Designing a minibinder for a secreted Streptomyces protein

The target, a secreted protein/lipoprotein from Streptomyces, or possibly one domain of it: MGGCTASNSPASSKPSHAPTALSQSPRSPTDVRDGAVIAAYTSSWDAQTEAYSKASSAGTSLQKNTTFKALADVERDLAAMRKAGQVTTGRPVIRPRVVTVTHGSVPTATVVDCVDTTNWTLVDKASKRKVPLPTTRLITYVSTATLEQWGTMWMVTKLTAQEQAC

The starting binder, 89 residues long: QKKAILERMKKYVDEDIGEYMTPEQLKRFEKFFEAMMEALEASDEEEDEEEDDAFFEVLAQANKEALKARPPVDPNDFVLKPLRIRPKQ

Structure prediction before any mutation:
Amino acid sequence: MGGCTASNSPASSKPSHAPTALSQSPRSPTDVRDGAVIAAYTSSWDAQTEAYSKASSAGTSLQKNTTFKALADVERDLAAMRKAGQVTTGRPVIRPRVVTVTHGSVPTATVVDCVDTTNWTLVDKASKRKVPLPTTRLITYVSTATLEQWGTMWMVTKLTAQEQAC
Amino acid sequence: QKKAILERMKKYVDEDIGEYMTPEQLKRFEKFFEAMMEALEASDEEEDEEEDDAFFEVLAQANKEALKARPPVDPNDFVLKPLRIRPKQ
């Protein structure tokens, strides 16, 4: 009785189309470039945060990483804050992602972010008293940024807060 | 790349700041863009990191001059937007 009763010959075929672990480690020029975009975006937010904390961009790196409309909007806010005698305390938490990068003579990138303002507030500089903020405001909101690569540096050219929670 | 960046800056000035500029300011920026483009035509065969730094410094100064044209914020209408985002109506 030549019975093949051994049922332990499993078809141990590995899926030949197993997904590549692209999300596990950066191994491409694209991953390095996306890292550079995120680093520049983060540096812009760090500079903005410092500037808002003293209502001035003096001594910050803001103009080294932020330009055009993004810079203009921040500087306009800073000037108004100086006239109002207001500064911020704390800092936002950001979670940016690169959505697209275009190629060309001036490469561009789009970043989508979730800005969390839980620990970021506005105070009167002299009294240190909190300036009232609307109770209906979004504590977290989606923000979209445009960046352009100038030489080896990515510059934030536009930053738009959306009326959308994240 | 420098020529394309100059064109981008010219477009930004024309589209986003130009409505606040006087004819004298517009003439000054047009002369600036023409001079920069002419200089790039004269030296477009080599890239040098020190020349790149000088180029970007000149652009930063020009952007700073352009920002001067924007009207100041009305203090009665000031809203610090990053802290006052409200849900869509």
């Amino acid at each position: 009785m030549g019975g093949c009763t051994a049922s332990n010959s499993p078809a141990s075929s590995k899926p030949s189309h197993a997904p590549t672990a692209l999300s596990q480690s950066p191994r491409s020029p694209t991953d390095v470039r996306d890292g550079a975009v995120i680093a520049a975006y983060t540096s812009s937010w760090d500079a903005q945060t410092e500037a808002y904390s003293k209502a001035s961009s003096a001594g910050t790196s803001l103009q080294k990483n932020t330009t055009f409309k993004a810079l203009a909007d921040v500087e306009r806010d800073l000037a108004a804050m100086r006239k109002a005698g207001q500064v911020t305390t704390g800092r936002p938490v950001i979670r940016p992602r690169v959505v697209t990068v275009t190629h060309g003579s001036v490469p561009t990138a789009t970043v989508v972010d979730c800005v969390d303002t839980t620990n970021w507030t506005l105070v009167d500089k002299a009294s240190k008293r909190k300036v009232p903020l609307p109770t209906t405001r979004l504590i977290t909101y989606v923000s979209t940024a445009t960046l352009e690569q100038w030489g080896t540096m990515w510059m934030v050219t536009k930053l738009t807060a959306q009326e959308q929670a994240c | 790349q420098k020529k394309a960046i100059l064109e981008r800056m010219k477009k930004y000035v024309d589209e986003d700041i130009g409505e606040y500029m006087t004819p004298e300011q517009l003439k000054r920026f047009e002369k600036f863009f023409e001079a920069m483009m002419e200089a790039l035509e004269a030296s477009d065969e080599e890239e040098d990191e020190e020349e790149d730094d000088a180029f970007f410094e000149v652009l930063a100064q020009a952007n700073k001059e352009a920002l001067k044209a924007r009207p100041p914020v009305d203090p009665n209408d000031f809203v610090l937007k990053p802290l006052r985002i409200r849900p869509k109506q």

The binder's first and third helices sit against target Phe68, Leu71 and Trp150. Its long tail follows a target helix past Met81, then reaches Trp120, Leu133 and Tyr141. All structures and outcomes here are computed rather than measured, coming from a prediction model's scoring of the interface.

Each step alters the incumbent, the best design so far. Swapped residues always belong to the binder, and the residues they touch to the target.

1. Q: What does Gln1His/Arg8Lys/Met9Ile/Ile85Phe do? Gln1 hydrogen-bonds to target backbone, Arg8 pairs with Glu148, Met9 touches Phe68, and Ile85 meets Tyr141 and Ala161.

A: The variant is far inferior by the score. No reliable pose emerges, so contacts cannot identify the cause.

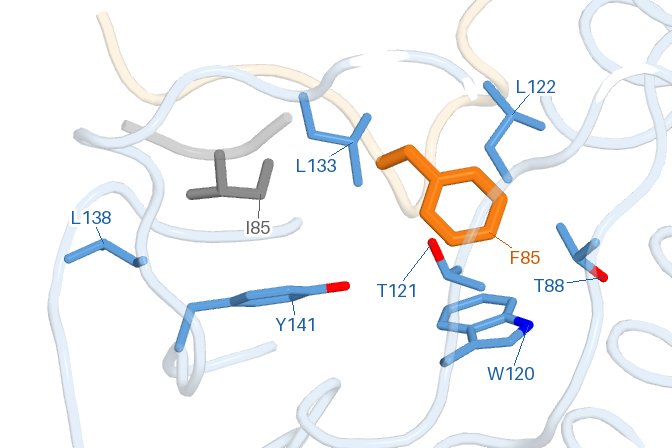
Ile85Phe is overlaid on the earlier pose near Trp120, Leu138 and Tyr141, with the old side chain gray, the new one orange and target residues blue. The close-ups each come from a single predicted structure, whose polar contacts are dashed; the text counts only contacts that most of the models share.

2. Q: How does Ala4Gly/Pro75Gln/Phe78Gln/Arg86Phe fare? Ala4 and Pro75 graze the target, Phe78 rests on Ala80 and Met81, and Arg86 on Pro134.

A: It is inferior by the score. Phe86 reaches Trp120 and Leu133, but the pose shifts, Gln78 has no stable partner, and binder Leu80 leaves Tyr52. The lost packing may outweigh the gain.

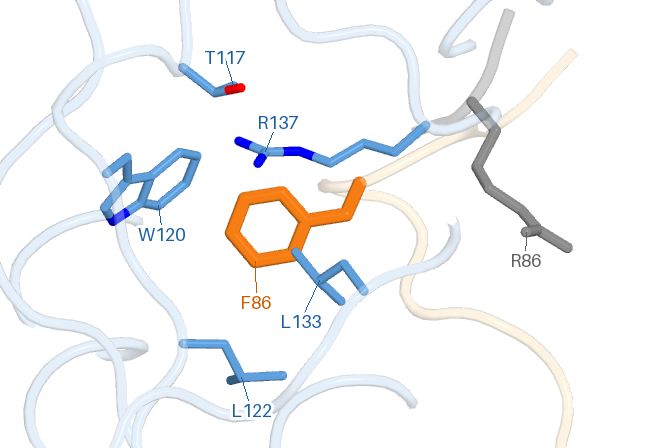
Arg86Phe appears near target Trp120 and Leu133, with the old binder overlaid on the new pose.

3. Q: What about Tyr12Phe/Asn63Glu? Tyr12 touches Phe68 and Lys69 and hydrogen-bonds to the Phe68 backbone, while Asn63 bonds to Thr67.

A: This pair is superior by the score and becomes the incumbent. Phe12 keeps the packing. Glu63 retains Thr67, takes over the Phe68 backbone bond and reaches Leu71. Its extra length may suit this spot, though neither swap is tested alone.

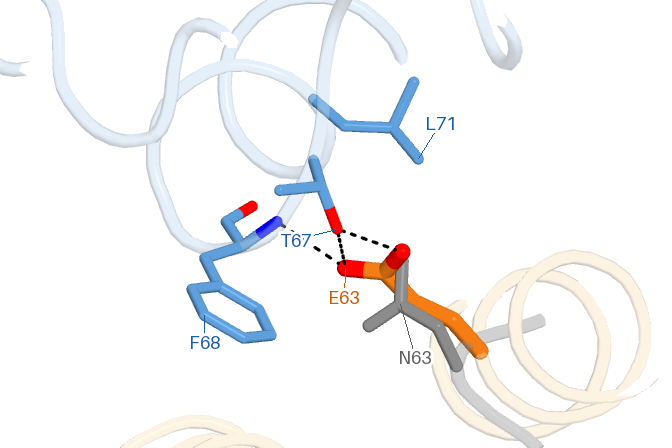
Asn63Glu is shown with target Thr67, Phe68 and Leu71.

4. Q: What follows from Ile5Arg/Ile85Leu? Ile5 lies against Trp150, and Ile85 against Tyr141 and Ala161.

A: By the score, the result is far inferior. Arg5 still touches Trp150, and Leu85 keeps its partners while adding Glu163. A charge in a hydrophobic patch makes Arg5 the likelier cause.

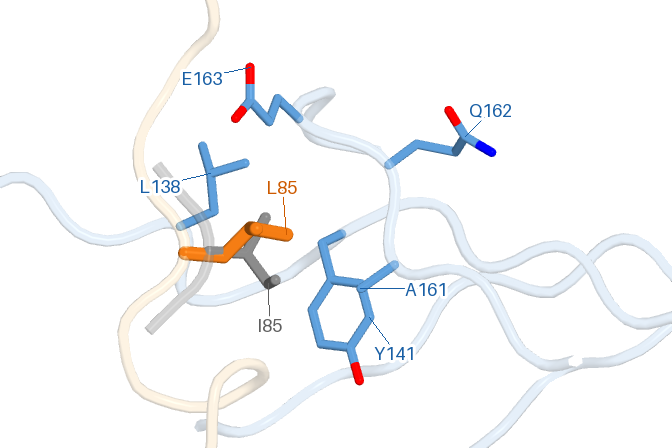
Ile85Leu is shown with target Leu138, Tyr141 and Ala161.

5. Q: How does Ile5Met/Arg70His compare? Ile5 contacts Trp150, while Arg70 touches Arg76 and bonds to the Ala72 backbone.

A: It proves far inferior by the score, with no dependable pose to inspect. Isoleucine's branched shape may matter, but histidine could also be responsible.

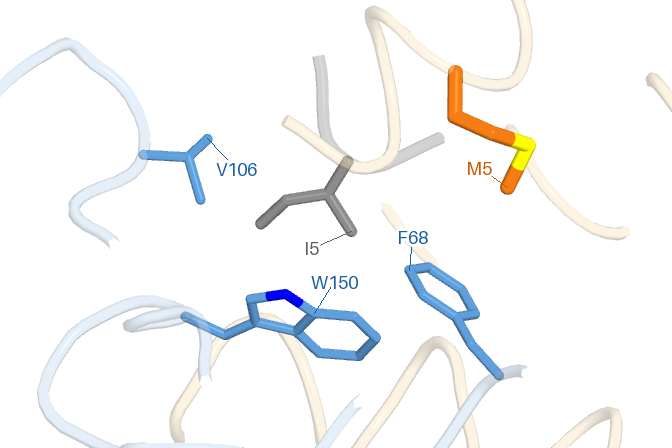
Ile5Met is overlaid on the earlier pose beside target Phe68, Val106 and Trp150.

6. Q: What happens with Gln1Phe/Phe12Tyr/Ala60Ile/Lys88Gln? Gln1 bonds to the backbones of Ser105, Gln149 and Gly151. Phe12 touches Phe68 and Lys69, Ala60's backbone bonds to Gln63, and Lys88 brushes Glu163.

A: The combination is far inferior by the score. Phe1 merely leans on Gly151, Tyr12 regains its hydrogen bond, Ile60 touches Gln63, and Gln88 stays peripheral. Losing Gln1's amide bonds is a plausible contributor.

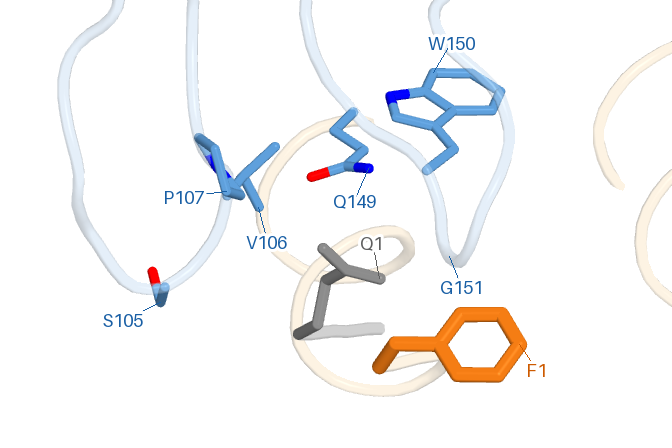
Gln1Phe is shown with target Ser105, Gln149 and Gly151.

7. Q: And Gln1Asn/Phe56Lys? Gln1 bridges stretches of target backbone, and Phe56 covers Trp150, Gly151 and Met153.

A: This variant is inferior by the score. Asn1 reaches only Ser105, and Lys56 contacts only Trp150, bonding to its backbone. Shorter reach and reduced hydrophobic cover may both count.

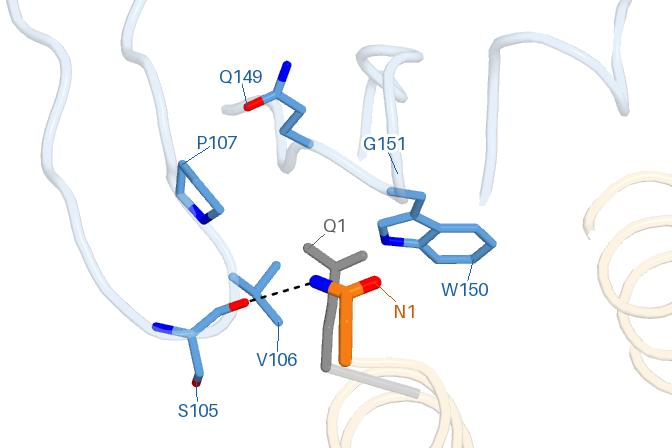
Gln1Asn appears beside target Ser105, Gln149 and Gly151.

8. Q: What does Arg8Tyr/Ile85Leu do? Arg8 touches Phe68 and forms a salt bridge with Glu148, while Ile85 meets Tyr141 and Ala161.

A: The score is about level, so the incumbent stays. Tyr8 lies against Phe68, Val106 and Glu148, perhaps replacing the salt bridge with packing. Leu85 keeps its backbone bond to Leu138 and seems tolerated, which further implicates Arg5 in step 4.

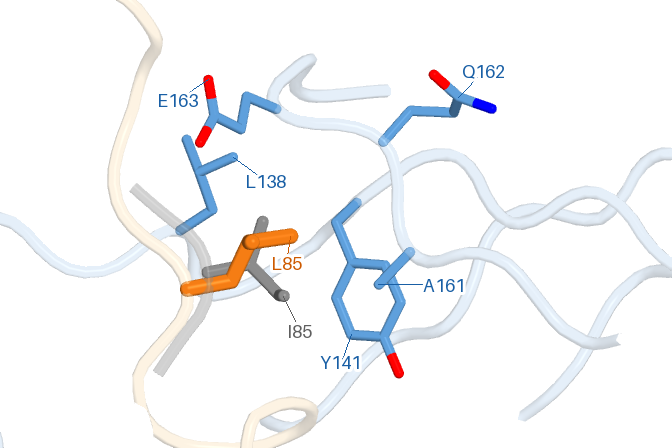
Ile85Leu appears among target Leu138, Tyr141 and Glu163.

9. Q: How does Phe56Met/Val73Leu/Phe78Tyr/Lys81Asn fare? Phe56 covers the Trp150 patch, Val73 touches Arg76 and Ala80, Phe78 now only grazes Asp77, and Lys81's backbone bonds to Asp77.

A: It is comparable by the score and is not kept. Met56 holds Trp150 and Leu73 holds Arg76, while Tyr78 and Asn81 make little contact. Preserving hydrophobic character may be enough.

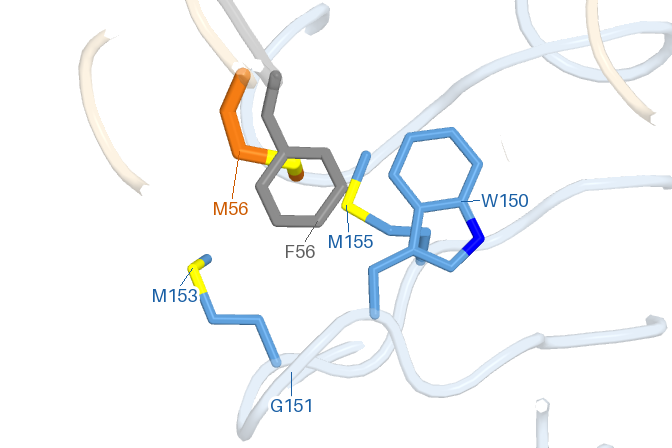
Phe56Met is shown with target Trp150, Gly151 and Met153.

10. Q: What about Lys64Glu/Arg70Lys/Leu83Glu/Lys88Gln? Lys64 touches Gln63, Arg70 meets Ala72 and Arg76, and Lys88 brushes Glu163. Leu83 nestles among Thr117, Trp120, Thr121 and Leu133.

A: By the score, it is inferior. The pose shifts: Glu64 and Gln88 keep their neighbours, Lys70 scarcely makes contact, and Glu83 disengages. A carboxylate probably suits leucine's largely nonpolar pocket poorly.

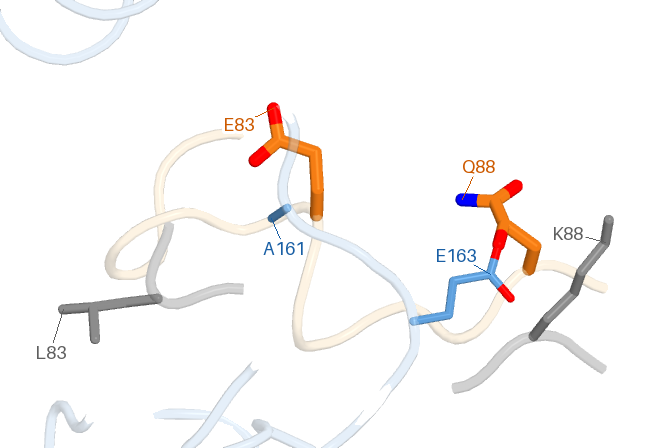
Leu83Glu/Lys88Gln is shown with target Ala161 and Glu163, the old binder overlaid on the new pose.

11. Q: What comes of Arg8Lys/Met37Gly/Lys81His/Arg84Asp? Arg8 contacts Phe68 and Glu148, Met37 has no regular partner, Lys81's backbone bonds to Asp77, and Arg84 touches Leu133.

A: The variant is superior by the score, and all four swaps carry forward. Lys8 keeps the salt bridge and adds Val106, while the other three make little or no contact. Binder Ile5 also gains Val106, and Phe78 returns to Ala80 and Met81. Closer packing may explain the gain, though no swap is isolated.

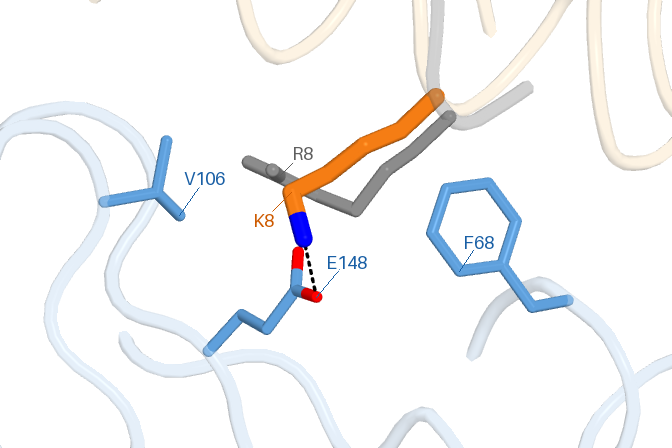
Arg8Lys is shown with target Phe68, Val106 and Glu148.

12. Q: How does Phe32Gln/Ile85Pro compare? Phe32 has no lasting target contact, while Ile85 bonds backbone to backbone with Leu138.

A: It is inferior by the score. Pro85 still touches Tyr141 and Ala161 but loses that bond, probably because proline lacks an amide hydrogen. Gln32 might also unsettle the binder's fold.

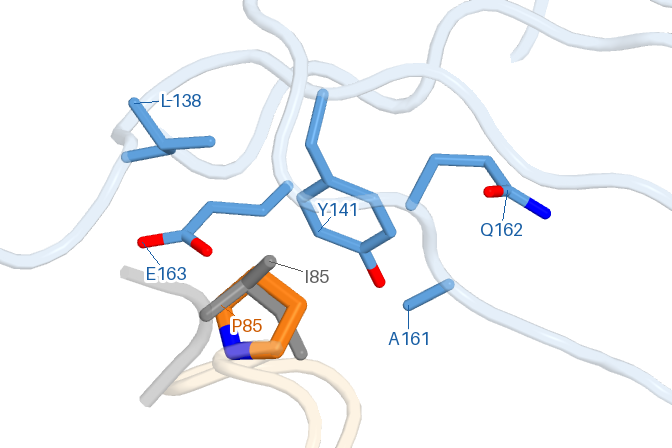
Ile85Pro appears beside target Leu138, Tyr141 and Ala161.

13. Q: And Gln25Glu/Arg70Met? Gln25 lies outside the interface, while Arg70 rests on Ala72 and Arg76 and bonds to the Ala72 backbone.

A: The score is essentially unchanged, and the incumbent stands. Met70 keeps both packing partners without the hydrogen bond, suggesting that arginine's charged tip is dispensable.

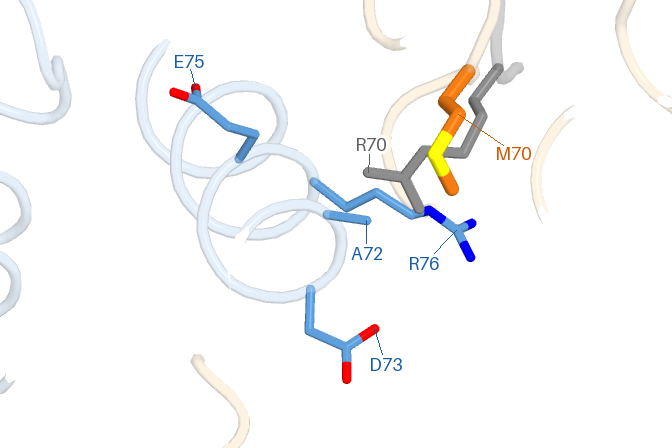
Arg70Met is shown with target Ala72, Asp73 and Arg76.

14. Q: What does Pro71Ala/Phe78His do? Pro71 has no consistent partner, and Phe78 covers Ala80 and Met81.

A: The pair is inferior by the score. His78 only skims Ala84, Gln86 and Leu122, and binder Leu83 loses Leu133. Either a more polar ring or a floppier tail could be responsible.

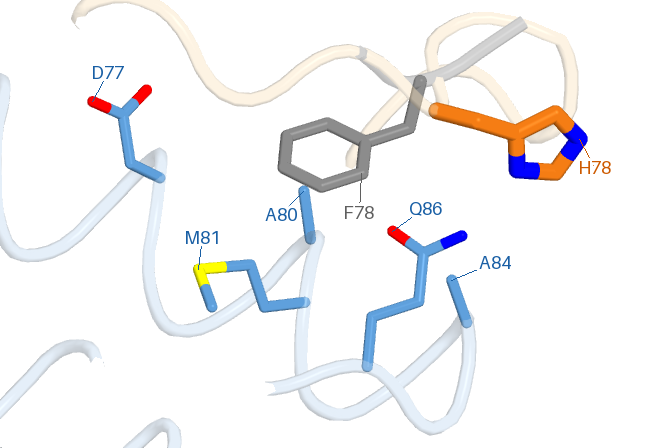
Phe78His appears near target Ala80, Met81 and Ala84.

15. Q: What happens with Leu67Val/Leu83Asp? Leu67 touches Leu71 and Ala72, and Leu83 occupies the Trp120 pocket.

A: By the score, this is far inferior. The pose shifts, Val67 trades Leu71 for Glu75, and Asp83 merely grazes Asp77. As in step 10, an acid seems unsuited to the pocket.

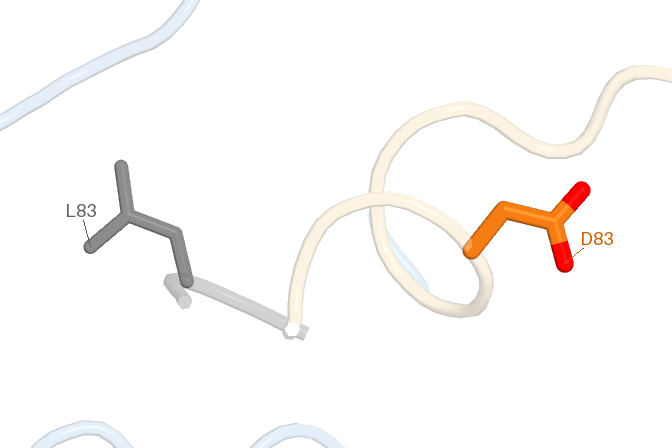
Leu83Asp is shown with the old binder overlaid on the new pose and no target residue near enough to draw.

16. Q: How does Ala60Tyr/Arg70Val fare? Ala60's backbone bonds to Gln63, and Arg70 contacts Ala72 and Arg76.

A: It roughly ties by the score and is not adopted. Tyr60 reaches Trp150 and Met155, while Val70 keeps only Arg76. The changes may cancel, or both may matter little.

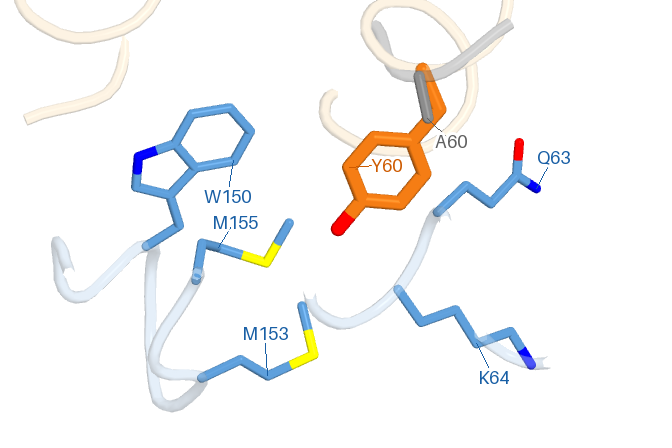
Ala60Tyr is shown with target Gln63, Trp150 and Met155.

17. Q: What about Ile5Glu/Phe56Asn/Phe78Gln/Leu83Trp? Ile5 and Phe56 touch Trp150, Phe78 meets Met81, and Leu83 sits against Trp120.

A: The variant is far inferior by the score. It docks differently: Trp83 contacts Tyr52, Trp120 and their neighbours, but Glu5 moves to Ser57 and Ala58, and Asn56 and Gln78 disengage. Making three hydrophobic residues polar probably costs more than tryptophan can repay, and its bulk may itself disturb the fit.

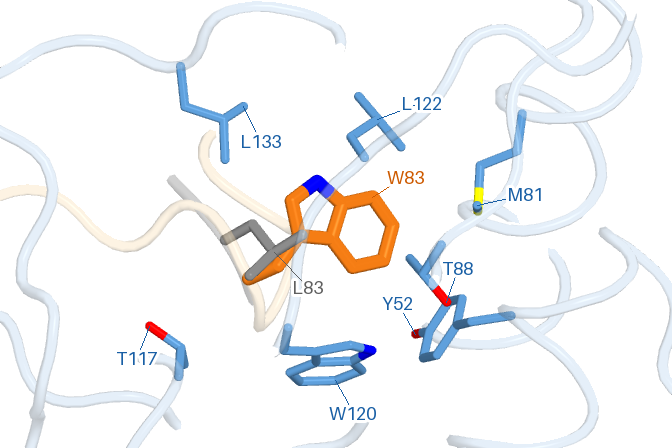
Leu83Trp appears among target Tyr52, Trp120 and Leu133.

The best design comes from step 11. It carries Arg8Lys/Tyr12Phe/Met37Gly/Asn63Glu/Lys81His/Arg84Asp, is far superior to the start by the score, and has a confidently predicted interface.

Its sequence: QKKAILEKMKKFVDEDIGEYMTPEQLKRFEKFFEAMGEALEASDEEEDEEEDDAFFEVLAQAEKEALKARPPVDPNDFVLHPLDIRPKQ

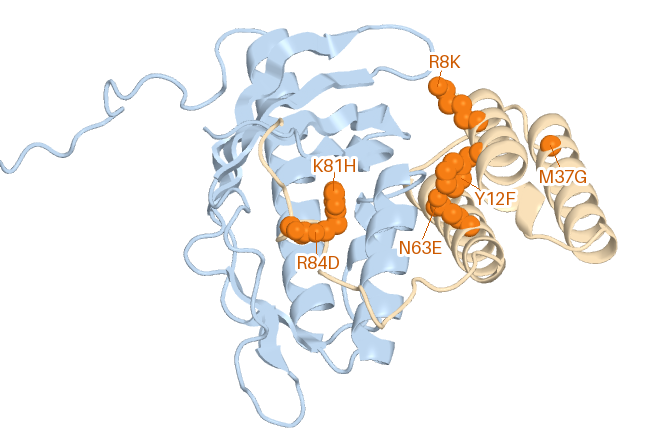
The final complex shows the target in pale blue and the binder in pale orange, with side chains that differ from the start as orange spheres.

The predictions favor a binder that covers two hydrophobic patches, although grouped swaps leave individual roles inferred. Around target Phe68, Val106 and Trp150, they favor nonpolar binder residues: Ile5, Met9, Phe12 and Phe56, where methionine also seems acceptable. At the rim, they favor Gln1 and Glu63 for hydrogen bonds to target backbone, and Lys8 to pair with target Glu148.

Along the binder's tail, they favor Leu80 and Pro82 against target Tyr52, Leu83 against target Trp120, and isoleucine or leucine at position 85, with its backbone bonded to target Leu138. Binder position 70 tolerates methionine or valine, and position 78 is safest as phenylalanine or tyrosine. They disfavor charge at position 5, acids at 83, proline at 85, polar residues at 56 and replacement of Gln1.